Designing a nanobody against a death-on-curing family toxin

The starting design is a 115-residue nanobody that lies across helices and neighbouring loops of its target, a type II toxin-antitoxin system death-on-curing family toxin from a Candidatus Aenigmatarchaeota archaeon. All structures and changes in binding described here are computed, not measured.

Target sequence: MKIEYPSVDDIINANKKAVELLRATKAEKHEILAPKYKIEEIIEKAKGCEGSIKKKAAFLLVEINRKHLFASANKRTSFLVSADFLLANEGKIPLKRKEDVKFLIEIREGKRDLEEVIRWLDG

Starting nanobody: QVQLVESGGALVQPGGSLRLSCAASGFTLSLYPVRWYRQAPGKEREWVAGMGIVMPSPSYEDSVKGRFTISRDDARNTVYLQMNSLKPEDTAVYYCNVAMDGEYWGQGTQVTVSS

Co-folded model of the target and the binder:
Amino acid sequence: MKIEYPSVDDIINANKKAVELLRATKAEKHEILAPKYKIEEIIEKAKGCEGSIKKKAAFLLVEINRKHLFASANKRTSFLVSADFLLANEGKIPLKRKEDVKFLIEIREGKRDLEEVIRWLDG
Amino acid sequence: QVQLVESGGALVQPGGSLRLSCAASGFTLSLYPVRWYRQAPGKEREWVAGMGIVMPSPSYEDSVKGRFTISRDDARNTVYLQMNSLKPEDTAVYYCNVAMDGEYWGQGTQVTVSS
């Protein structure tokens, strides 16, 4: 079965949506900090990653969370991209809860390994 | 208050078509991924189709690919499932689902495909 991957533009637009969805009164901006080839490298590594759809989703989440591709909303972008990847390939959407924000912060801080992220995405 | 209401289910002959609707209230539907599920009597609820907010292509369970189309009307805060070339095995209660801070489900709409 063919796996559907996000494009560079999909990831960029996910950040735009992440800024729009979570900004109430604050001046957050959709702004790309990394050159597009860095985003392309993440996608290509996900394609080359051996393993399950969930392992690939976890890889995308961790990389986007940690790489500081955007001026803001990198954690939220990482969740949106990984959630859409799971939906496109397995029909699953990870639940959003208060603990989910803390977990995303812990990923950025290096406190979570990939196996923990896989289990977290599985539910 | 978050609410999802499915409608459009009916009795149809094999080969027929139906369009299901899922009207959302209490939130902006286009900001969240949306899914259709179905449940036949005595079976587990199964995923049918999904539409995200990041990737442009909707996704479908293999048995409905090419026959079913999910779409969204932002102005009406409604998601649709167009079902063509209906078969008896499509008989089920159809549910829409949104995942936000939890999973939200409608009450379902019955589709029956029978001669």

Numbering runs sequentially along each chain, not by an antibody scheme. The nanobody's CDR2 loop is central: Ile53, Val54 and Met55 each make a backbone hydrogen bond to target Asp84 and pack against the surface around it. In CDR1, Leu31 meets target Leu21, while Pro33 and Arg35 lie against target Ile93. Framework Trp47 rests on target Gly91, and CDR3 reaches target Ile93 and Leu95. This design is the initial running best.

The first variant is Gly102Asn in CDR3, where the glycine only grazes target Leu95 and Lys96. The mutation is predicted to be tolerated, with no real gain, and is not kept. Asparagine also just brushes Leu95, and a new backbone hydrogen bond from binder Ile53 to target Lys17 brings no evident benefit.

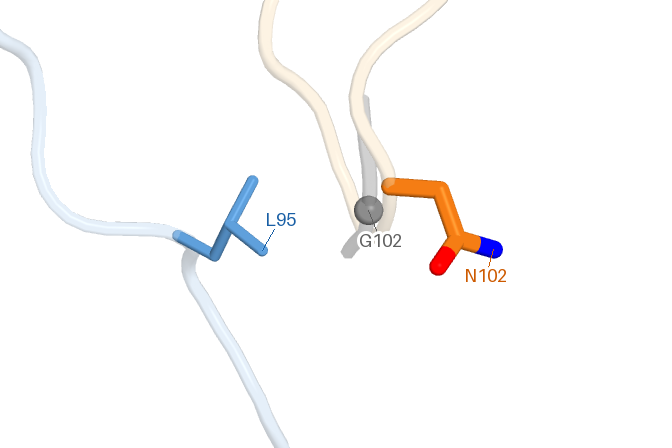
Gly102Asn near target Leu95, with the old residue in gray, the new side chain in orange and the target in blue. Only one of the repeated predictions is pictured each time, with dashes for its possible hydrogen bonds; some don't hold up in repeat predictions, and the text doesn't count them.

Gly50His changes a CDR2 glycine that lightly touches target Leu87. It comes out behind in the prediction. Histidine packs against Leu87 and hydrogen-bonds to its backbone, but binder Arg35, Trp47 and Ile53 lose packing elsewhere. The added bulk probably shifts the surrounding fit.

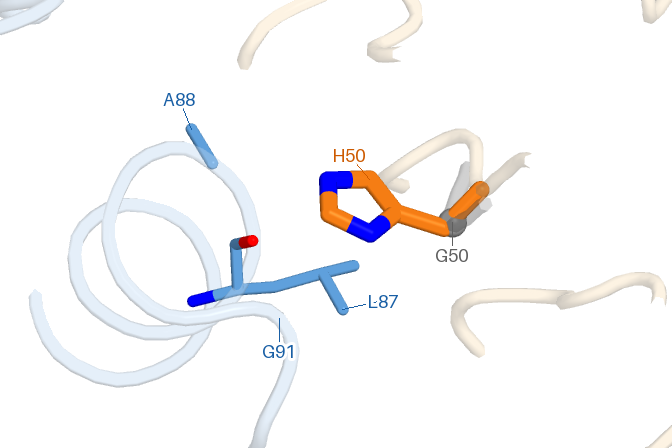
Gly50His with target Leu87, Ala88 and Gly91.

Ser59Arg replaces a CDR2 serine that hydrogen-bonds to the backbone of target Leu87 and sits against Ala88. Predicted affinity decreases sharply. The complex cannot be placed reliably, so there are no new contacts to interpret, though a long, charged side chain may simply not fit so close to the target backbone.

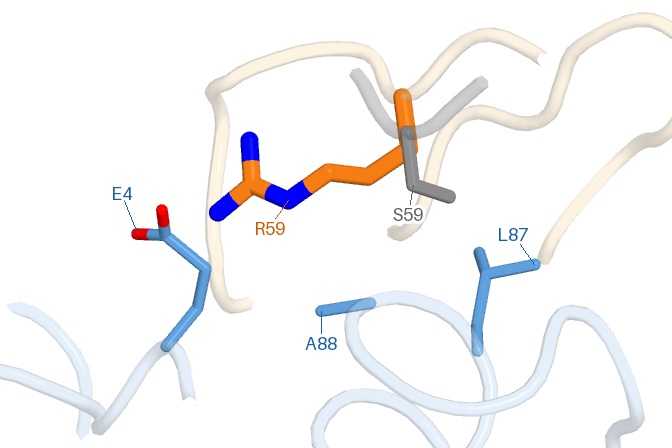
Ser59Arg with target Glu4, Leu87 and Ala88.

Ile53Arg alters a residue that packs against target Lys17 and Leu80 and bonds through its backbone to Asp84. The mutation is predicted to improve binding and joins the running best. Arginine keeps the Leu80 and Asp84 contacts and adds a backbone hydrogen bond to Lys17, while binder Ser57 gains a hydrogen bond to target Glu4. A positive charge plausibly suits the neighbourhood of acidic Asp84, although no salt bridge appears in this model.

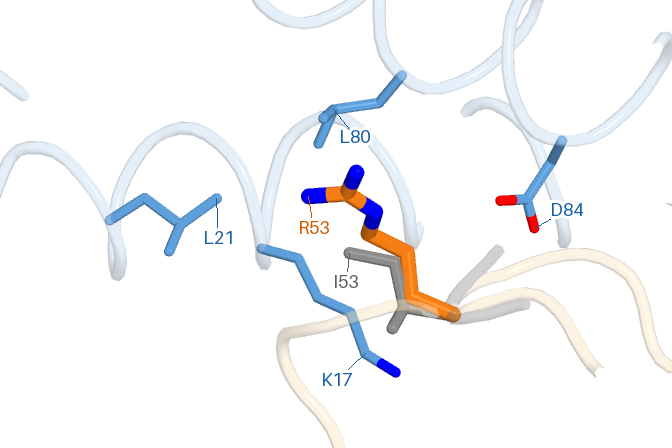
Ile53Arg with target Lys17, Leu21, Leu80 and Asp84.

Pro33Ala removes the CDR1 proline that rests on target Ile93. Predicted affinity increases, so the running best now carries both Ala33 and Arg53. Alanine only skims target Asp84 and Leu87, but binder Arg53 now forms a salt bridge with Asp84, and binder Val54 reaches target Asn13. The benefit seems indirect: a smaller, less constrained residue may let CDR2 settle more favorably.

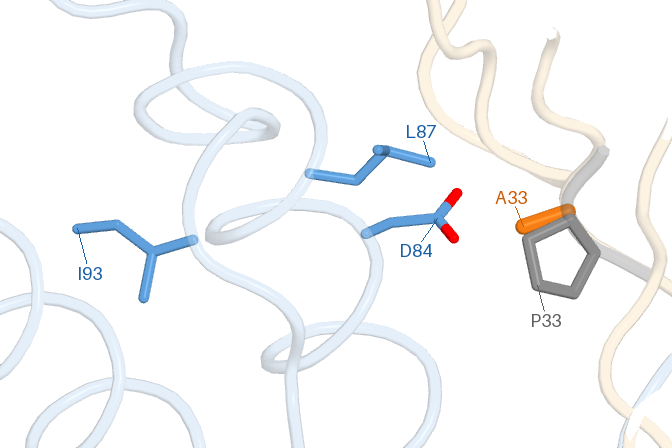
Pro33Ala with target Asp84, Leu87 and Ile93.

Gly50Met puts a flexible hydrophobic side chain where glycine scarcely reaches target Leu87. It is strongly disfavored by the calculation. Methionine packs against Leu87, but binder Leu31, Tyr32 and Val54 lose their respective contacts with target Glu20, Leu21 and Asn13. As with histidine, filling this space appears to disturb other parts of the interface.

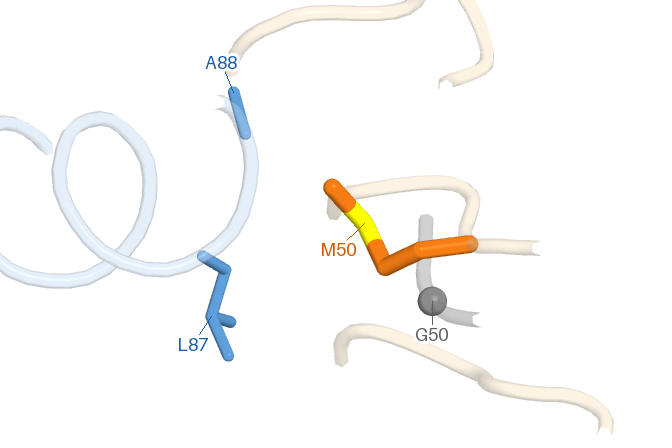
Gly50Met with target Leu87 and Ala88.

Arg53Trp replaces the arginine that pairs with target Asp84, packs against Leu80 and bonds through its backbone to Lys17. The variant comes out far behind in the prediction. Tryptophan spreads over target Lys17, Leu80, Ala83, Asp84 and Ile93, yet the salt bridge and the Lys17 hydrogen bond are gone. Broader packing apparently cannot replace those polar interactions.

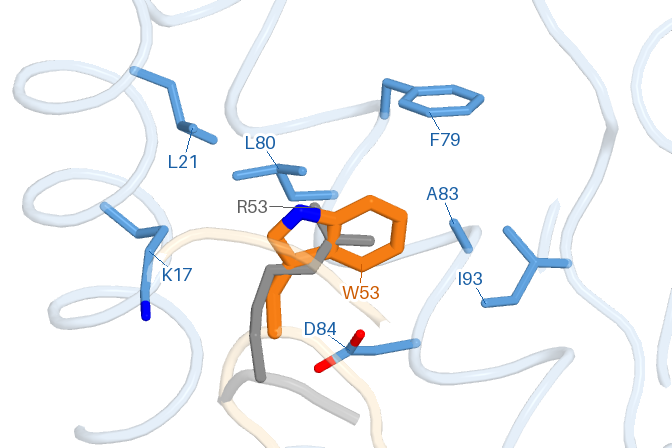
Arg53Trp with target residues including Lys17, Leu80, Ala83, Asp84 and Ile93.

Leu31Trp enlarges a CDR1 leucine that now lies against target Lys17, Glu20 and Leu21. It is predicted to be very damaging. Tryptophan retains only Leu21, while binder Tyr32 loses its own contact there and binder Arg53 loses its bond to Lys17. The rigid ring is probably too large to sit along this helix as leucine does.

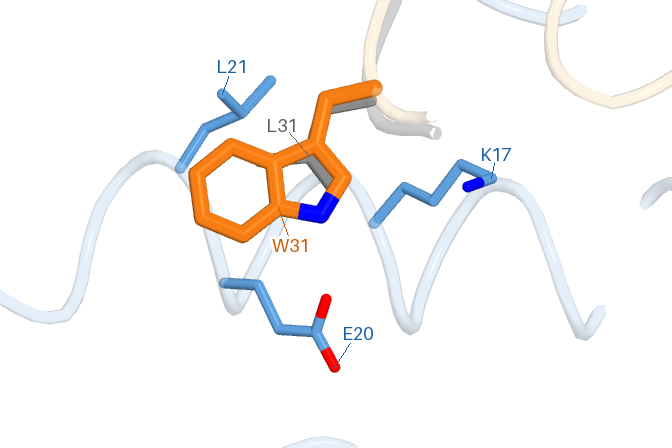
Leu31Trp with target Lys17, Glu20 and Leu21.

Arg53Ile restores the original isoleucine, now alongside Ala33, in place of the arginine that contacts target Lys17, Leu80 and Asp84. Predicted affinity decreases greatly. Isoleucine packs against Lys17 and Leu80 and keeps the backbone bond to Asp84, but cannot form a salt bridge. Together with the tryptophan result, this suggests that the site rewards positive charge over hydrophobic bulk.

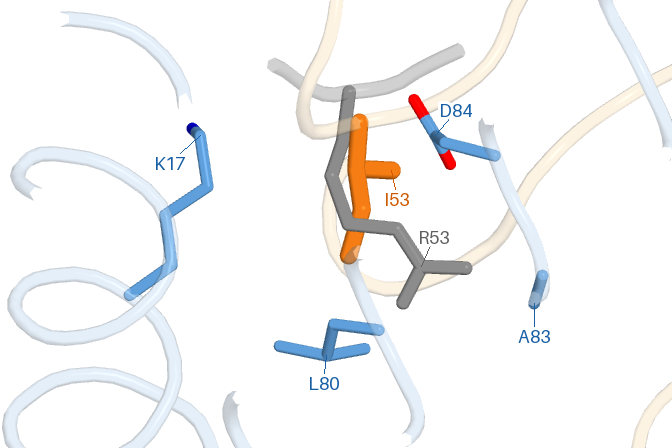
Arg53Ile with target Lys17, Leu80, Ala83 and Asp84.

Tyr32Phe takes the hydroxyl off a CDR1 ring that leans on target Leu21. Predicted binding is essentially unchanged, and the running best keeps tyrosine. Phenylalanine makes the same contact, so the hydroxyl seems to contribute little.

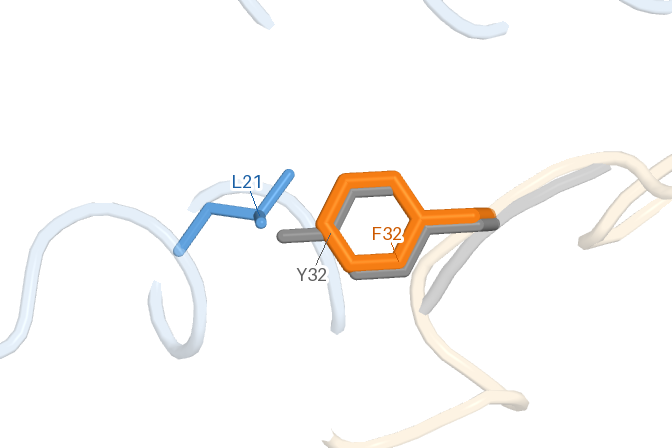
Tyr32Phe with target Leu21.

Met55Asn changes a CDR2 methionine surrounded by target Glu4, Tyr5, Pro6, Asp10, Asp84 and Phe85. The mutation is predicted to impair binding severely. No dependable arrangement of the complex emerges. A reasonable inference is that short, polar asparagine cannot fill the space that methionine occupies among the target's rings.

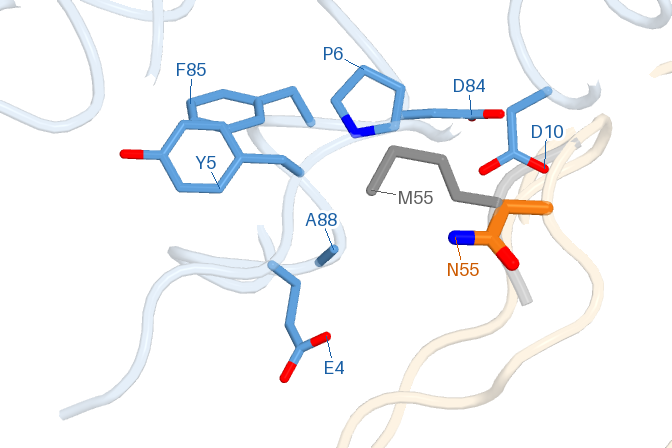
Met55Asn with target residues including Tyr5, Pro6, Asp10, Asp84 and Phe85.

Gly50His is now tried with Ala33 and Arg53 present, the glycine still just brushing target Leu87. The calculation strongly disfavors it. Histidine bonds to the Leu87 backbone and packs against target Leu87 and Gly91, but binder Trp47 loses target Gly91 and Lys92, and binder Tyr32 loses target Leu21. In both backgrounds, its contacts seem to come at the expense of existing ones.

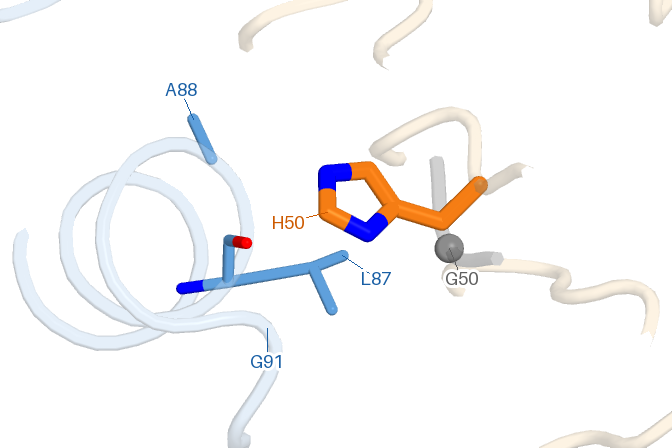
Gly50His with target Leu87, Ala88 and Gly91.

Tyr32Ala removes the whole ring that touches target Leu21. This variant comes out behind in the prediction. Alanine has no consistent contact with the target, and neighbouring Leu31 slips off target Lys17 and Glu20. Since phenylalanine is tolerated, the ring is probably what matters, both for packing and for positioning Leu31.

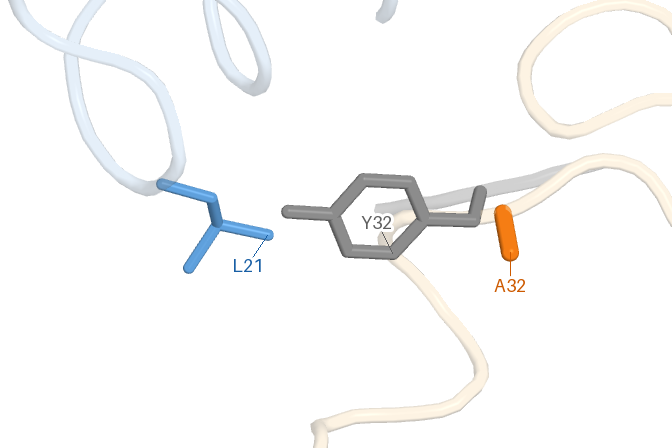
Tyr32Ala with target Leu21.

Gly102Asn is repeated on the current running best, in which the glycine grazes target Lys98. The two designs come out level in the prediction, and glycine stays. Asparagine finds no stable partner on the target, as might be expected at the margin of the interface.

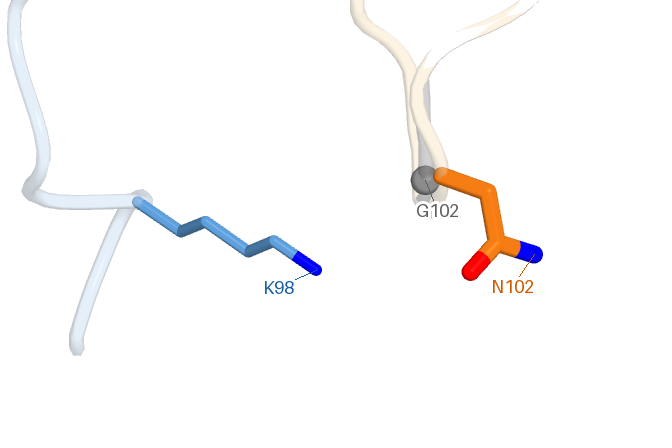
Gly102Asn with target Lys98.

Asp101Arg reverses the charge of a CDR3 residue whose backbone hydrogen-bonds to target Lys98. It is predicted to be highly damaging. Arginine makes no lasting target contact, and binder Val54 loses target Asn13. Although the lost bond involves the backbone, the negative side chain may help hold the loop near the lysine, which would repel arginine.

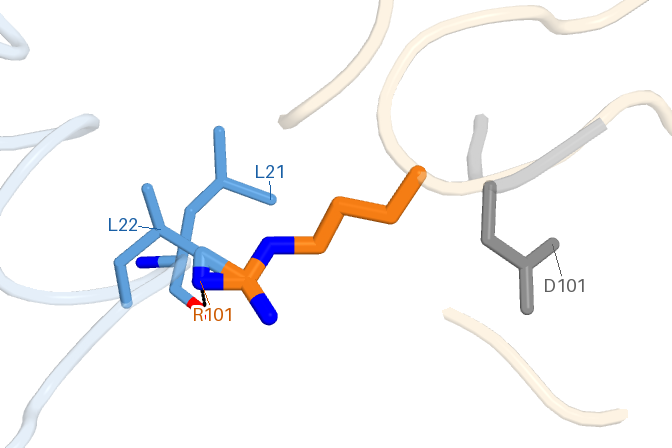
Asp101Arg with target Leu21 and Leu22.

Ser57Tyr replaces a CDR2 serine that both touches and hydrogen-bonds to target Glu4. Predicted affinity decreases. Tyrosine packs against Glu4 without the hydrogen bond, and binder Arg35, Val54 and Met55 all lose some packing. Its hydroxyl probably sits too far out to do the job of serine's.

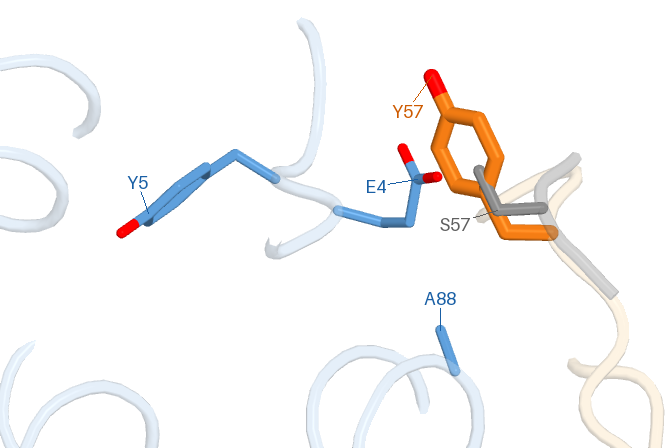
Ser57Tyr with target Glu4, Tyr5 and Ala88.

The best design overall carries Pro33Ala and Ile53Arg. It comes out far ahead of the starting nanobody in the prediction, and its interface is modelled with confidence.

Final nanobody: QVQLVESGGALVQPGGSLRLSCAASGFTLSLYAVRWYRQAPGKEREWVAGMGRVMPSPSYEDSVKGRFTISRDDARNTVYLQMNSLKPEDTAVYYCNVAMDGEYWGQGTQVTVSS

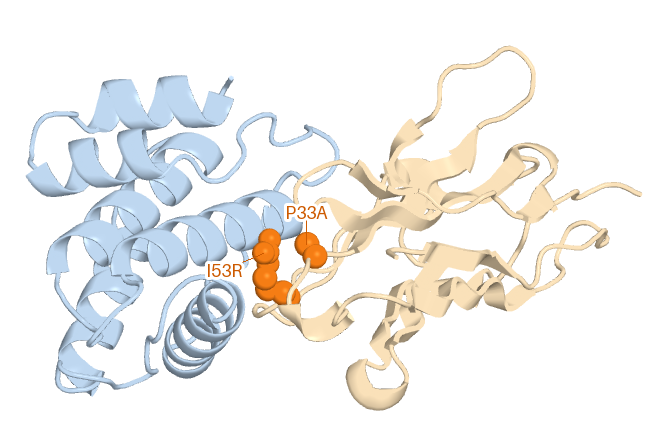
The whole final complex, with the target in pale blue, the nanobody in pale orange and the side chains changed by Pro33Ala and Ile53Arg as orange spheres.

Against this target, the predictions favor a binder built around target Asp84, with the backbone of binder residues 53 to 55 hydrogen-bonded to it. Position 53 does best with a long, positive arginine, whose salt bridge appears once position 33 is alanine. Binder Val54 packs against target Asn13 and Ala14, and position 55 favors hydrophobic methionine against target Tyr5, Pro6 and Phe85.

Around this centre, the calculation favors leucine at 31 and an aromatic ring at 32 against target Leu21, small hydrogen-bonding serines at 57 and 59, and aspartate at 101 near target Lys98. Binder Arg35 and Trp47 add packing, though neither is varied, and position 102 accepts glycine or asparagine. The predictions argue against added bulk at 31, 50, 57 or 59, a hydrophobic replacement at 53, a short polar residue at 55 and a positive charge at 101. A new contact is worth little in these models if making it displaces those already there.